# Exploring nanobody variants against a Priestia disulfide oxidoreductase

The target is a disulfide oxidoreductase from Priestia, possibly a single domain of it: MSQKAVVNICVYGAEVICASCVNAPSSKDTFEWLKAALSRKYGQHCFDFIYVDINEQQSDREQTDMCKRILEEEFFYPLVTINGEIAGEGHIQLSHLHQKLQQLV

The starting nanobody, numbered sequentially rather than by an antibody scheme: QWQLVESGGGLVQAGGSLRLSCTASGFTNRIYDRGWYRQTAGNEREWVAFIFADGGTAYADSVKGRFTISRDNAKNTVYLQMNSLKPEDTAVYYCATFDDSSDTLTMYWGQGTPVTVSS

Backbone model:
């Protein structure tokens, strides 16, 4: 077994959800559920989870750029990245997340 | 149609206990992940606890050791046992059900049950 690096999972979001996105979890709700669910499935030590509020100023350049792109409506929130790569936006496809993760953990 | 109904909220003195219940109807016979969130006036909704379909649980740090989530699948009911209550636990408590049976996560909310903890 190779020693694998900790996988960074970042959820970008805001408190307000799209009113037309019936029954979709809010960004923060998505973060809390994903953190708990993924930690149970793969092991808590596999991940570094970060929630980024798109309306707050970020010191990290990559996070600042992503927040700007979401605020300019290039992407929908909640937006999930895995090691900086977009893995889902708006309505999160769980099978897609797991497909990306199985190569990393 | 689906329905989630919370009950068990009320007024309690600090140090006391309450047990919240949430009964689901109109969902399929699958065992779903379930959870509790809470919201105080003027603040974002805050996660409290999850119980997963396989029976595992997770808790927010602020309630760990004081709150216990459990379920009775025959009654389609999830419970939140809240012990050693503090004034900062005052909130409206919301039951959640998470449906991942399609590829897309869907979350369902109840109407909430208010809990007030007096000092």

Every structure and binding outcome here comes from computation, not experiment.

## 1. F52→D/Y108→F

With F52→D/Y108→F, the ranking is essentially unchanged. In CDR2, aspartate trades the ring's packing against target A36 and A37 for a salt bridge to target R40, while F108 in CDR3 only grazes target N23. The pose shifts, and gains and losses may cancel. The starting design stays.

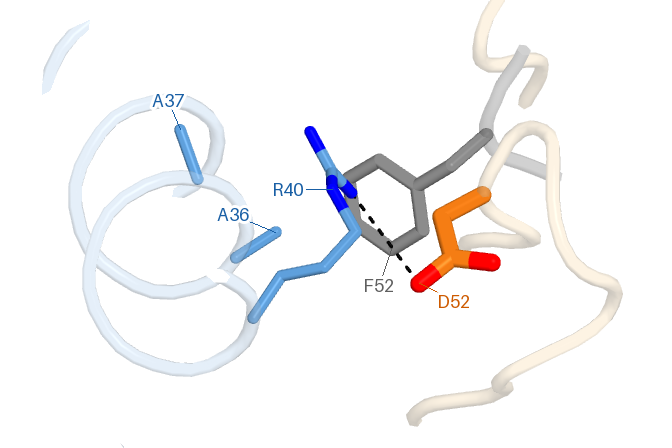
F52→D beside target A36, A37 and R40, with the old side chain gray, the new one orange and target residues blue. In every panel, a dashed line is a polar contact in that particular model; the description keeps to bonds found in a majority of the models.

## 2. G56→D/A58→Y

The CDR2 variant G56→D/A58→Y ranks worse than the start. The original glycine and alanine lightly touch target R40 and A36, respectively. Larger side chains may crowd this edge, but the variant cannot be placed reliably, so the cause is uncertain.

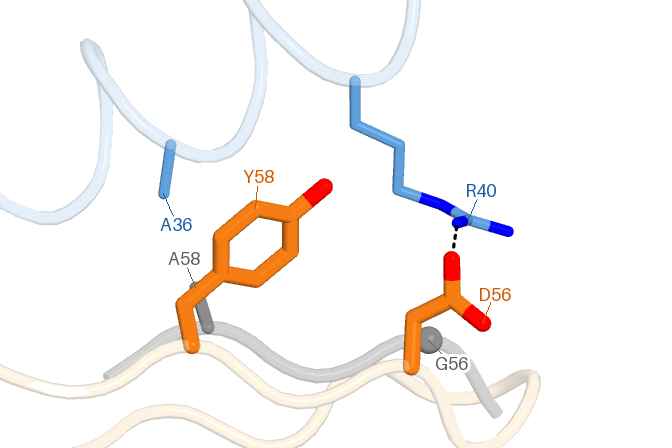
G56→D and A58→Y near target A36 and R40.

## 3. D33→F/T106→H

Introducing D33→F/T106→H is predicted to be very harmful. Beforehand, D33 in CDR1 just brushes target W33, and T106 in CDR3 has no lasting target contact. No dependable pose emerges, and such sparse original contacts do not explain the loss.

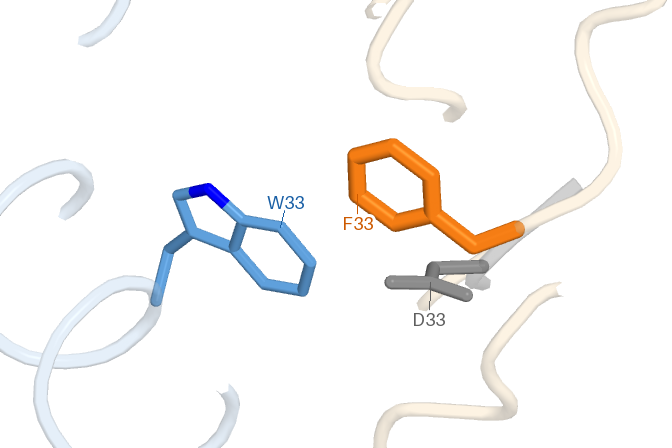
The binder's D33→F change next to target W33.

## 4. T104→I/L105→M

The modelled interface improves with T104→I/L105→M, making this the best design so far. In CDR3, I104 rests against target H91 as threonine did. M105 keeps leucine's contacts with target W33 and L94, adds target T30 and I92, and forms a backbone hydrogen bond with the latter. Methionine's longer, flexible chain may fit this largely nonpolar patch better, although either change could contribute.

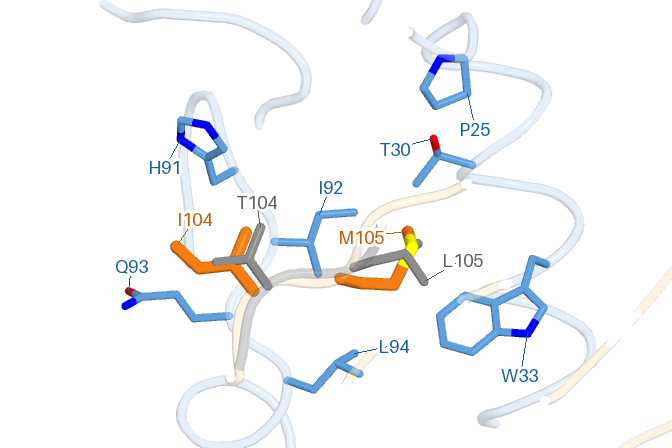
T104→I and L105→M among target T30, W33, H91, I92 and L94.

## 5. F98→W/M107→V

Adding F98→W/M107→V in CDR3 is predicted to be harmless but brings no gain, so it is not kept. Tryptophan's larger ring extends from target W33 to P25 and D29. V107 leaves target D29 and gains a backbone hydrogen bond with target N23. Meanwhile, framework Y37 loses its packing and hydrogen bond with target D29, and framework W109 loses target P25, possibly offsetting the gains.

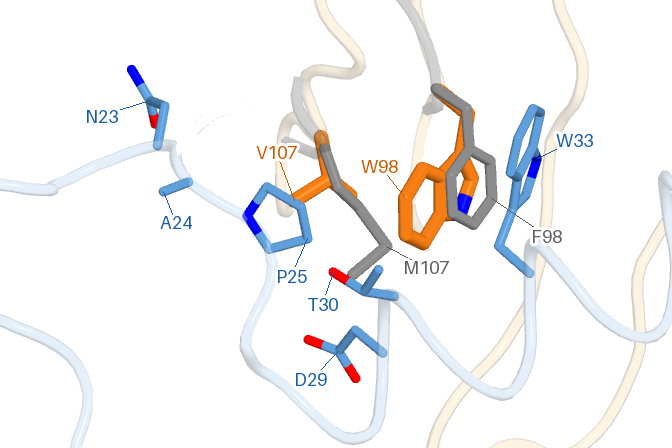
F98→W and M107→V with target N23, P25, D29 and W33.

## 6. D54→E/D103→K

D54→E/D103→K ranks far worse than the best design so far. In that design, D54 in CDR2 forms a salt bridge with target R40, and D103 in CDR3 hydrogen-bonds to the helical target residues L94 and S95. Lysine reverses the charge and cannot accept side-chain hydrogen bonds as aspartate does. That is a plausible cost, though the variant's pose is unresolved.

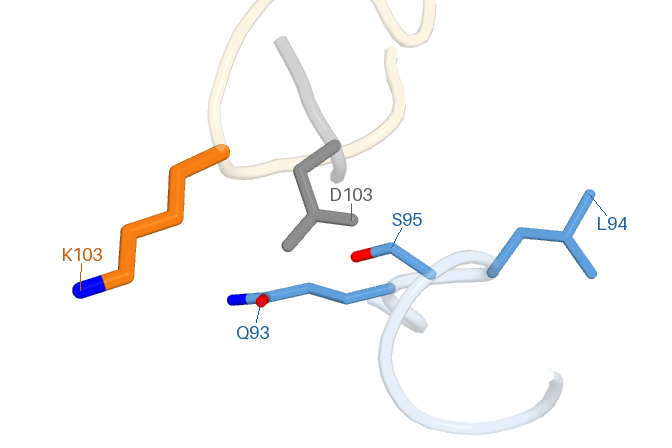
D103→K beside target Q93, L94 and S95.

## 7. D33→W/F98→M

Under D33→W/F98→M, the modelled interface deteriorates sharply. In the best design so far, both original residues engage target W33, D33 through a hydrogen bond and F98 through packing. Disturbing two partners of the same ring may explain why no convincing arrangement is found.

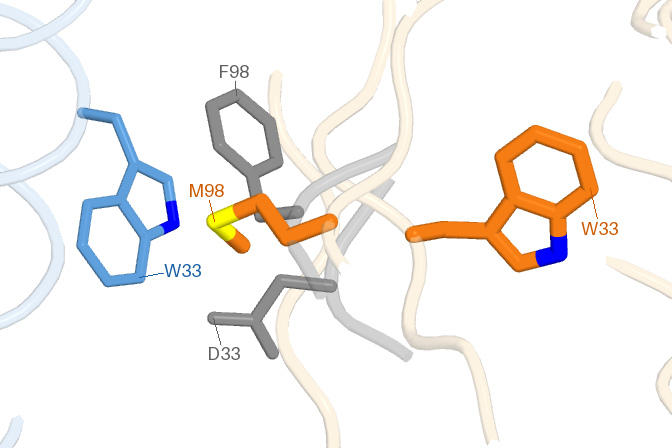
The binder's D33→W and F98→M changes around target W33, with the variant laid onto the earlier design's pose.

## 8. D54→Y/G56→Y

The double change D54→Y/G56→Y ranks much worse. It removes the negative charge paired with target R40 and puts a bulky ring where glycine only skimmed that arginine. Lost attraction and crowding in CDR2 are both plausible, but there is no trustworthy pose to inspect.

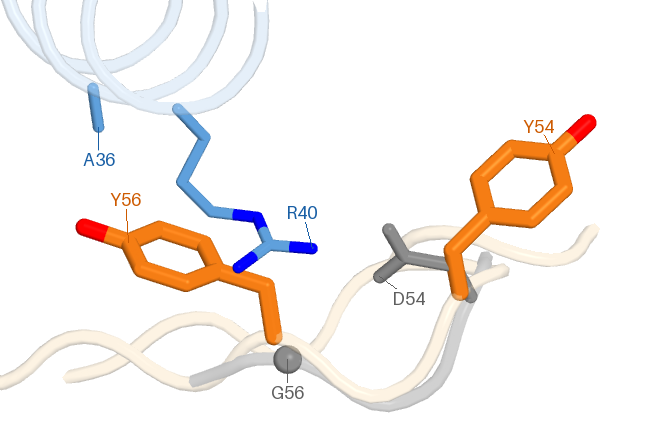
D54→Y and G56→Y near target A36 and R40, superimposed on the earlier design's pose.

## 9. D54→K/F98→L

Predictions mark D54→K/F98→L as strongly harmful. Lysine would bring a positive charge up to target R40, while leucine removes an aromatic partner of target W33. The binder's placement becomes uncertain, so repulsion and poorer packing remain inferences.

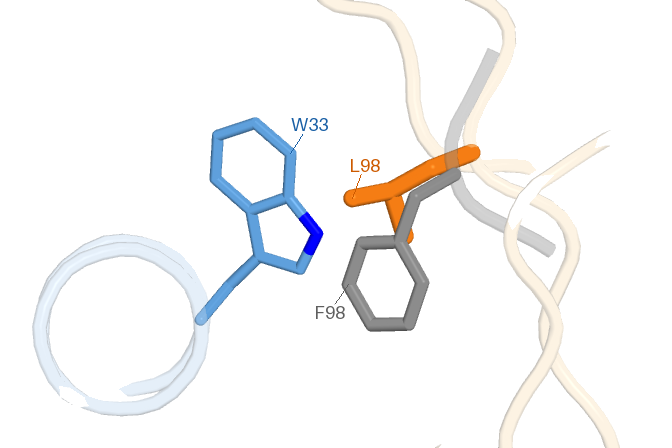
F98→L against target W33.

## 10. D54→L/F98→M

The variant D54→L/F98→M ranks worse. Leucine loses the salt bridge and scarcely reaches target R40, although the backbone of binder G55 picks up a hydrogen bond to it. M98 still lies against target W33, while framework W109 loses target P25. Variant 7 shares F98→M and falls further, suggesting that D33→W carries a cost of its own.

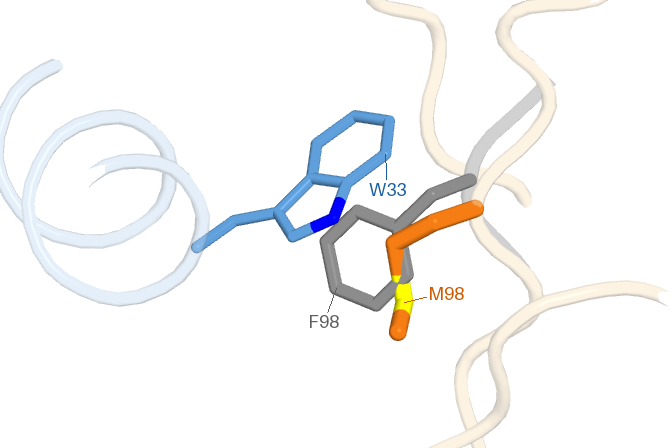
F98→M alongside target W33.

## 11. F52→L/M107→Q

With F52→L/M107→Q, the modelled interface deteriorates greatly. F52 had covered target A36, A37 and R40, and M107 had lain against target P25 and D29. A smaller side chain at the first site and a more polar one at the second may erode both patches, though the model settles on no clear pose.

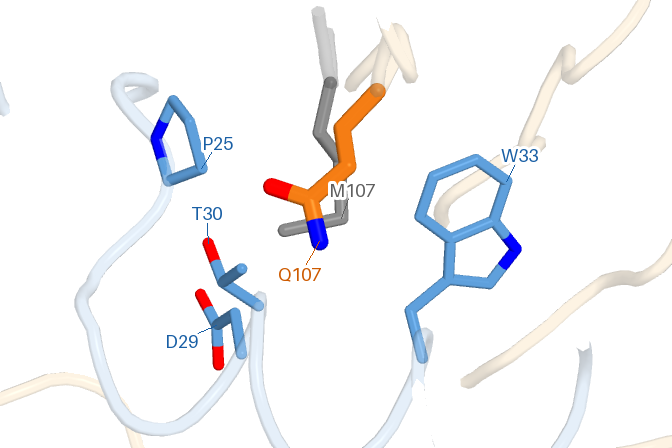
M107→Q near target P25, D29, T30 and W33.

## 12. D100→T/T106→L

D100→T/T106→L is predicted to be helpful and joins T104→I/L105→M in the best design so far. In CDR3, T100 keeps target L94 and adds target W33, nonpolar neighbours that may prefer an uncharged side chain. L106 meets target N23, where threonine had no steady partner.

Nearby, binder M107 gains a backbone hydrogen bond to target N23, I104 reaches target Q93, and M105 exchanges target T30 for P25. Framework Y37 lets go of target D29. Neither change alone can take the credit.

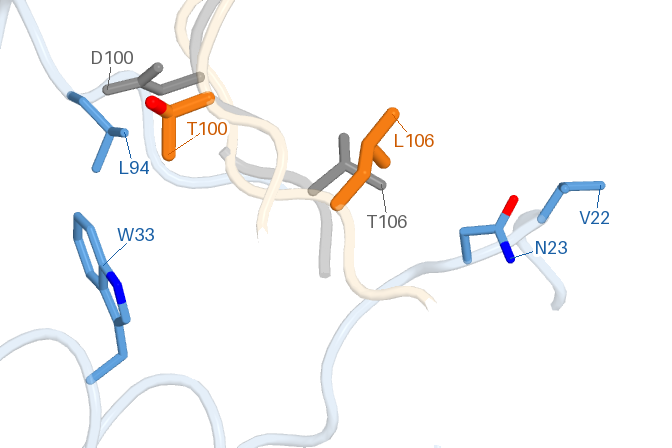
D100→T and T106→L with target V22, N23, W33 and L94.

## 13. G56→E/L106→V

Making G56→E/L106→V drops the design far down the ranking. E56 leans on target R40 without forming a salt bridge. The shorter V106 loses target N23, as do binder Y108 and the backbone of M107. Leucine may help hold this stretch against the target loop, though glutamate could share the blame.

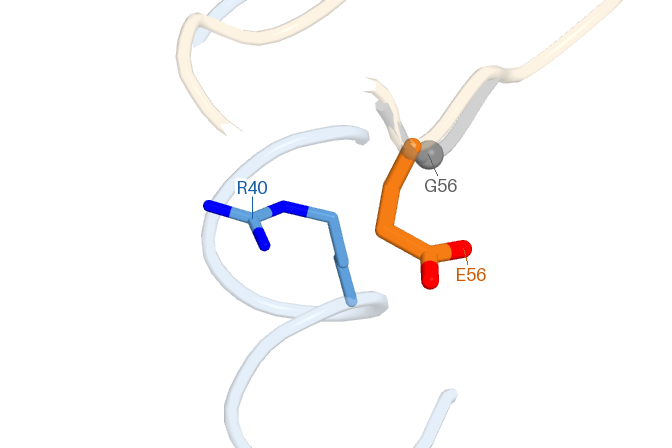
G56→E next to target R40.

## 14. D54→E/D103→L

The pair D54→E/D103→L is predicted to be severely harmful. E54 preserves the salt bridge to target R40, but L103 loses the hydrogen bonds to target L94 and S95 and merely grazes target Q93. This points to position 103 as the likelier cause, consistent with variant 6. A new salt bridge from framework E44 to target K28 does not rescue the variant.

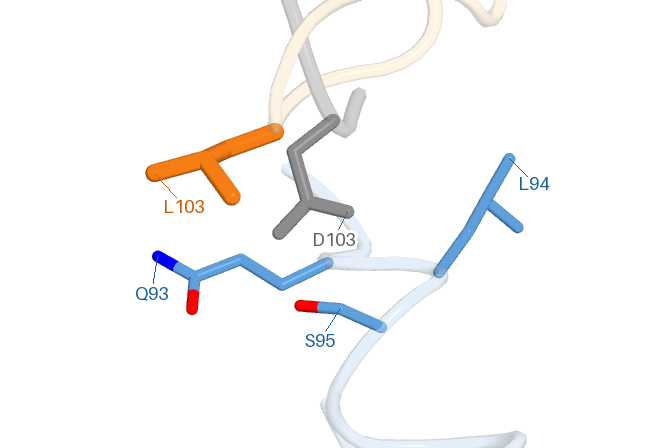
D103→L beside target Q93, L94 and S95.

## 15. F50→M/M107→R

F50→M/M107→R ranks far worse. F50 in CDR2 had spanned target E32, W33 and A36, a helix surface that methionine may cover less well. Arginine brings bulk and charge to where M107 met target P25 and D29. Without a reliable pose, any pairing with that aspartate cannot be judged.

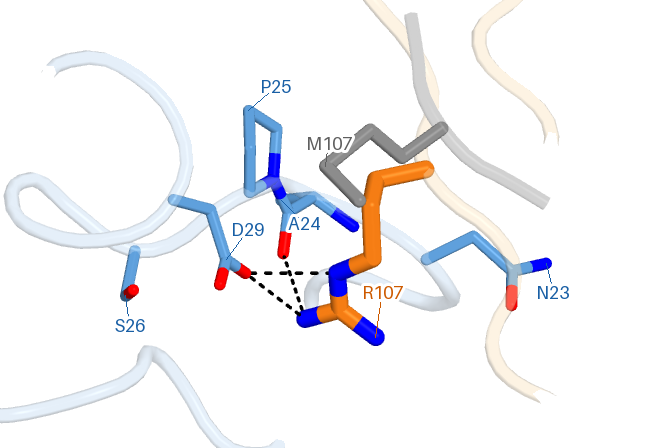
M107→R near target N23, P25 and D29.

## 16. F98→W/M107→V

On the current background, F98→W/M107→V improves the modelled interface and is carried forward. W98 again spans target P25, D29 and W33. V107 gives up target D29 but retains target P25 and the backbone bond to target N23. Binder M105 adds target T30, L34 and I92, while I104 loses target Q93.

The same pair makes little difference in variant 5. It may pay off here because M105 packs more fully and the Y37 contacts it cost there are already gone.

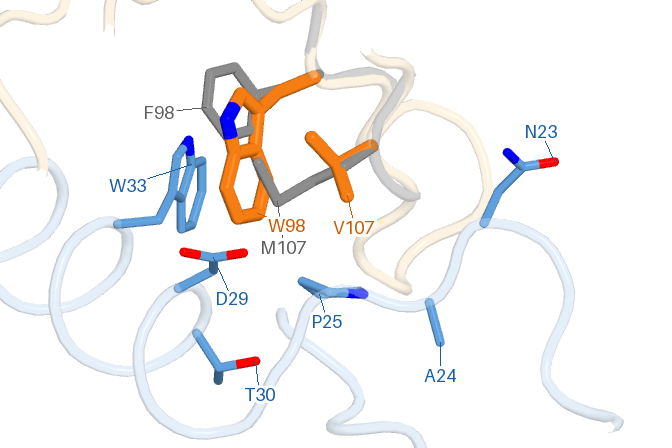
F98→W and M107→V among target N23, P25, D29, T30 and W33.

## 17. W98→D/V107→H

A steep fall in rank follows W98→D/V107→H. Aspartate removes the broad ring lying against target P25, D29 and W33, and could repel target D29. Histidine puts a larger, polar ring where valine met target P25. Both readings are tentative, since the complex is poorly defined.

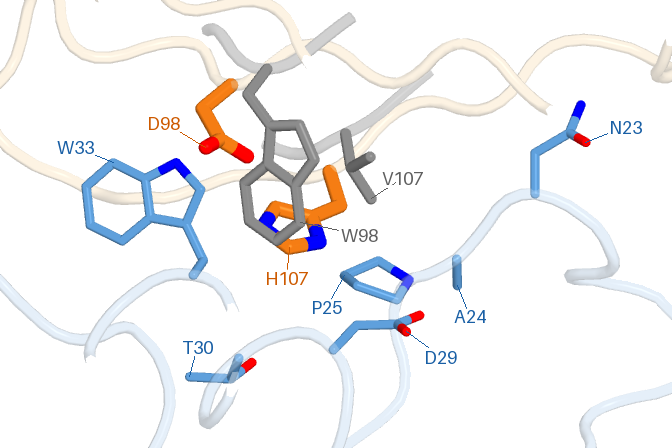
W98→D and V107→H near target N23, P25, D29 and W33.

## 18. D33→F/M105→V

The modelled interface deteriorates badly with D33→F/M105→V, and no credible pose remains. Valine is probably too short to match methionine's reach across target P25, T30, W33, L34, I92 and L94. However, D33→F, which lies beside target W33, also accompanies the large loss in variant 3, so either change may be responsible.

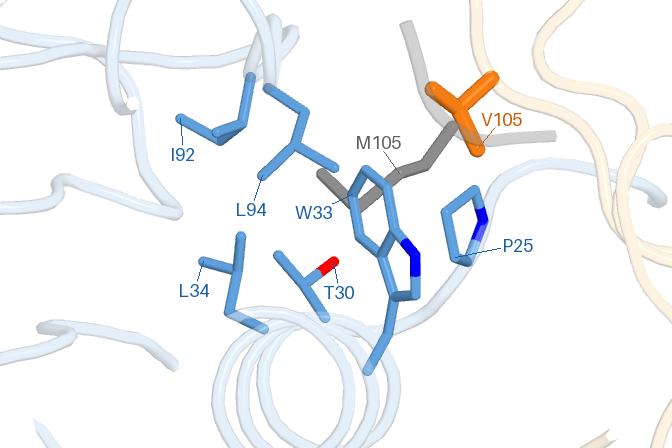
M105→V amid target P25, T30, W33, L34, I92 and L94.

## The resulting design

Variant 16 is the best overall and ranks far better than the start, with a confidently predicted interface. It carries F98→W/D100→T/T104→I/L105→M/T106→L/M107→V, all in CDR3.

Its sequence is: QWQLVESGGGLVQAGGSLRLSCTASGFTNRIYDRGWYRQTAGNEREWVAFIFADGGTAYADSVKGRFTISRDNAKNTVYLQMNSLKPEDTAVYYCATWDTSSDIMLVYWGQGTPVTVSS

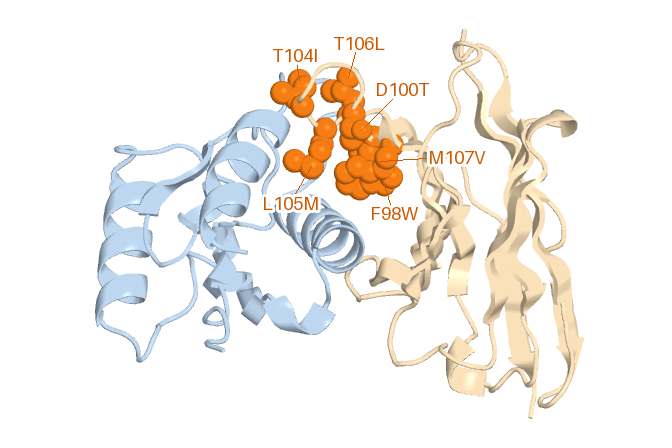
The final complex, with the target pale blue, the binder pale orange and side chains that differ from the start as orange spheres.

## What this target wants from a binder

The predictions favor uncharged CDR3 packing around target W33 and L94: a broad aromatic at binder position 98, threonine at 100 and a long, flexible methionine at 105. Aliphatic residues suit the target's loops, with I104 on target H91, L106 on target N23 and V107 on target P25. These preferences come from paired changes and can depend on the surrounding sequence.

They also favor keeping the binder's aromatic F50 and F52 along the target helix, an acidic residue at 54 facing target R40, and D103 hydrogen-bonded to target L94 and S95. The framework supports these, with W47 on target E32, and W109 and a salt bridge from R45 at target D29.

The variants that rank worse suggest avoiding aromatics at binder position 33, larger residues at 56, loss of the negative charge at 54 or 103, nonaromatic residues at 98, valine at 105 or 106, and polar or charged side chains at 107.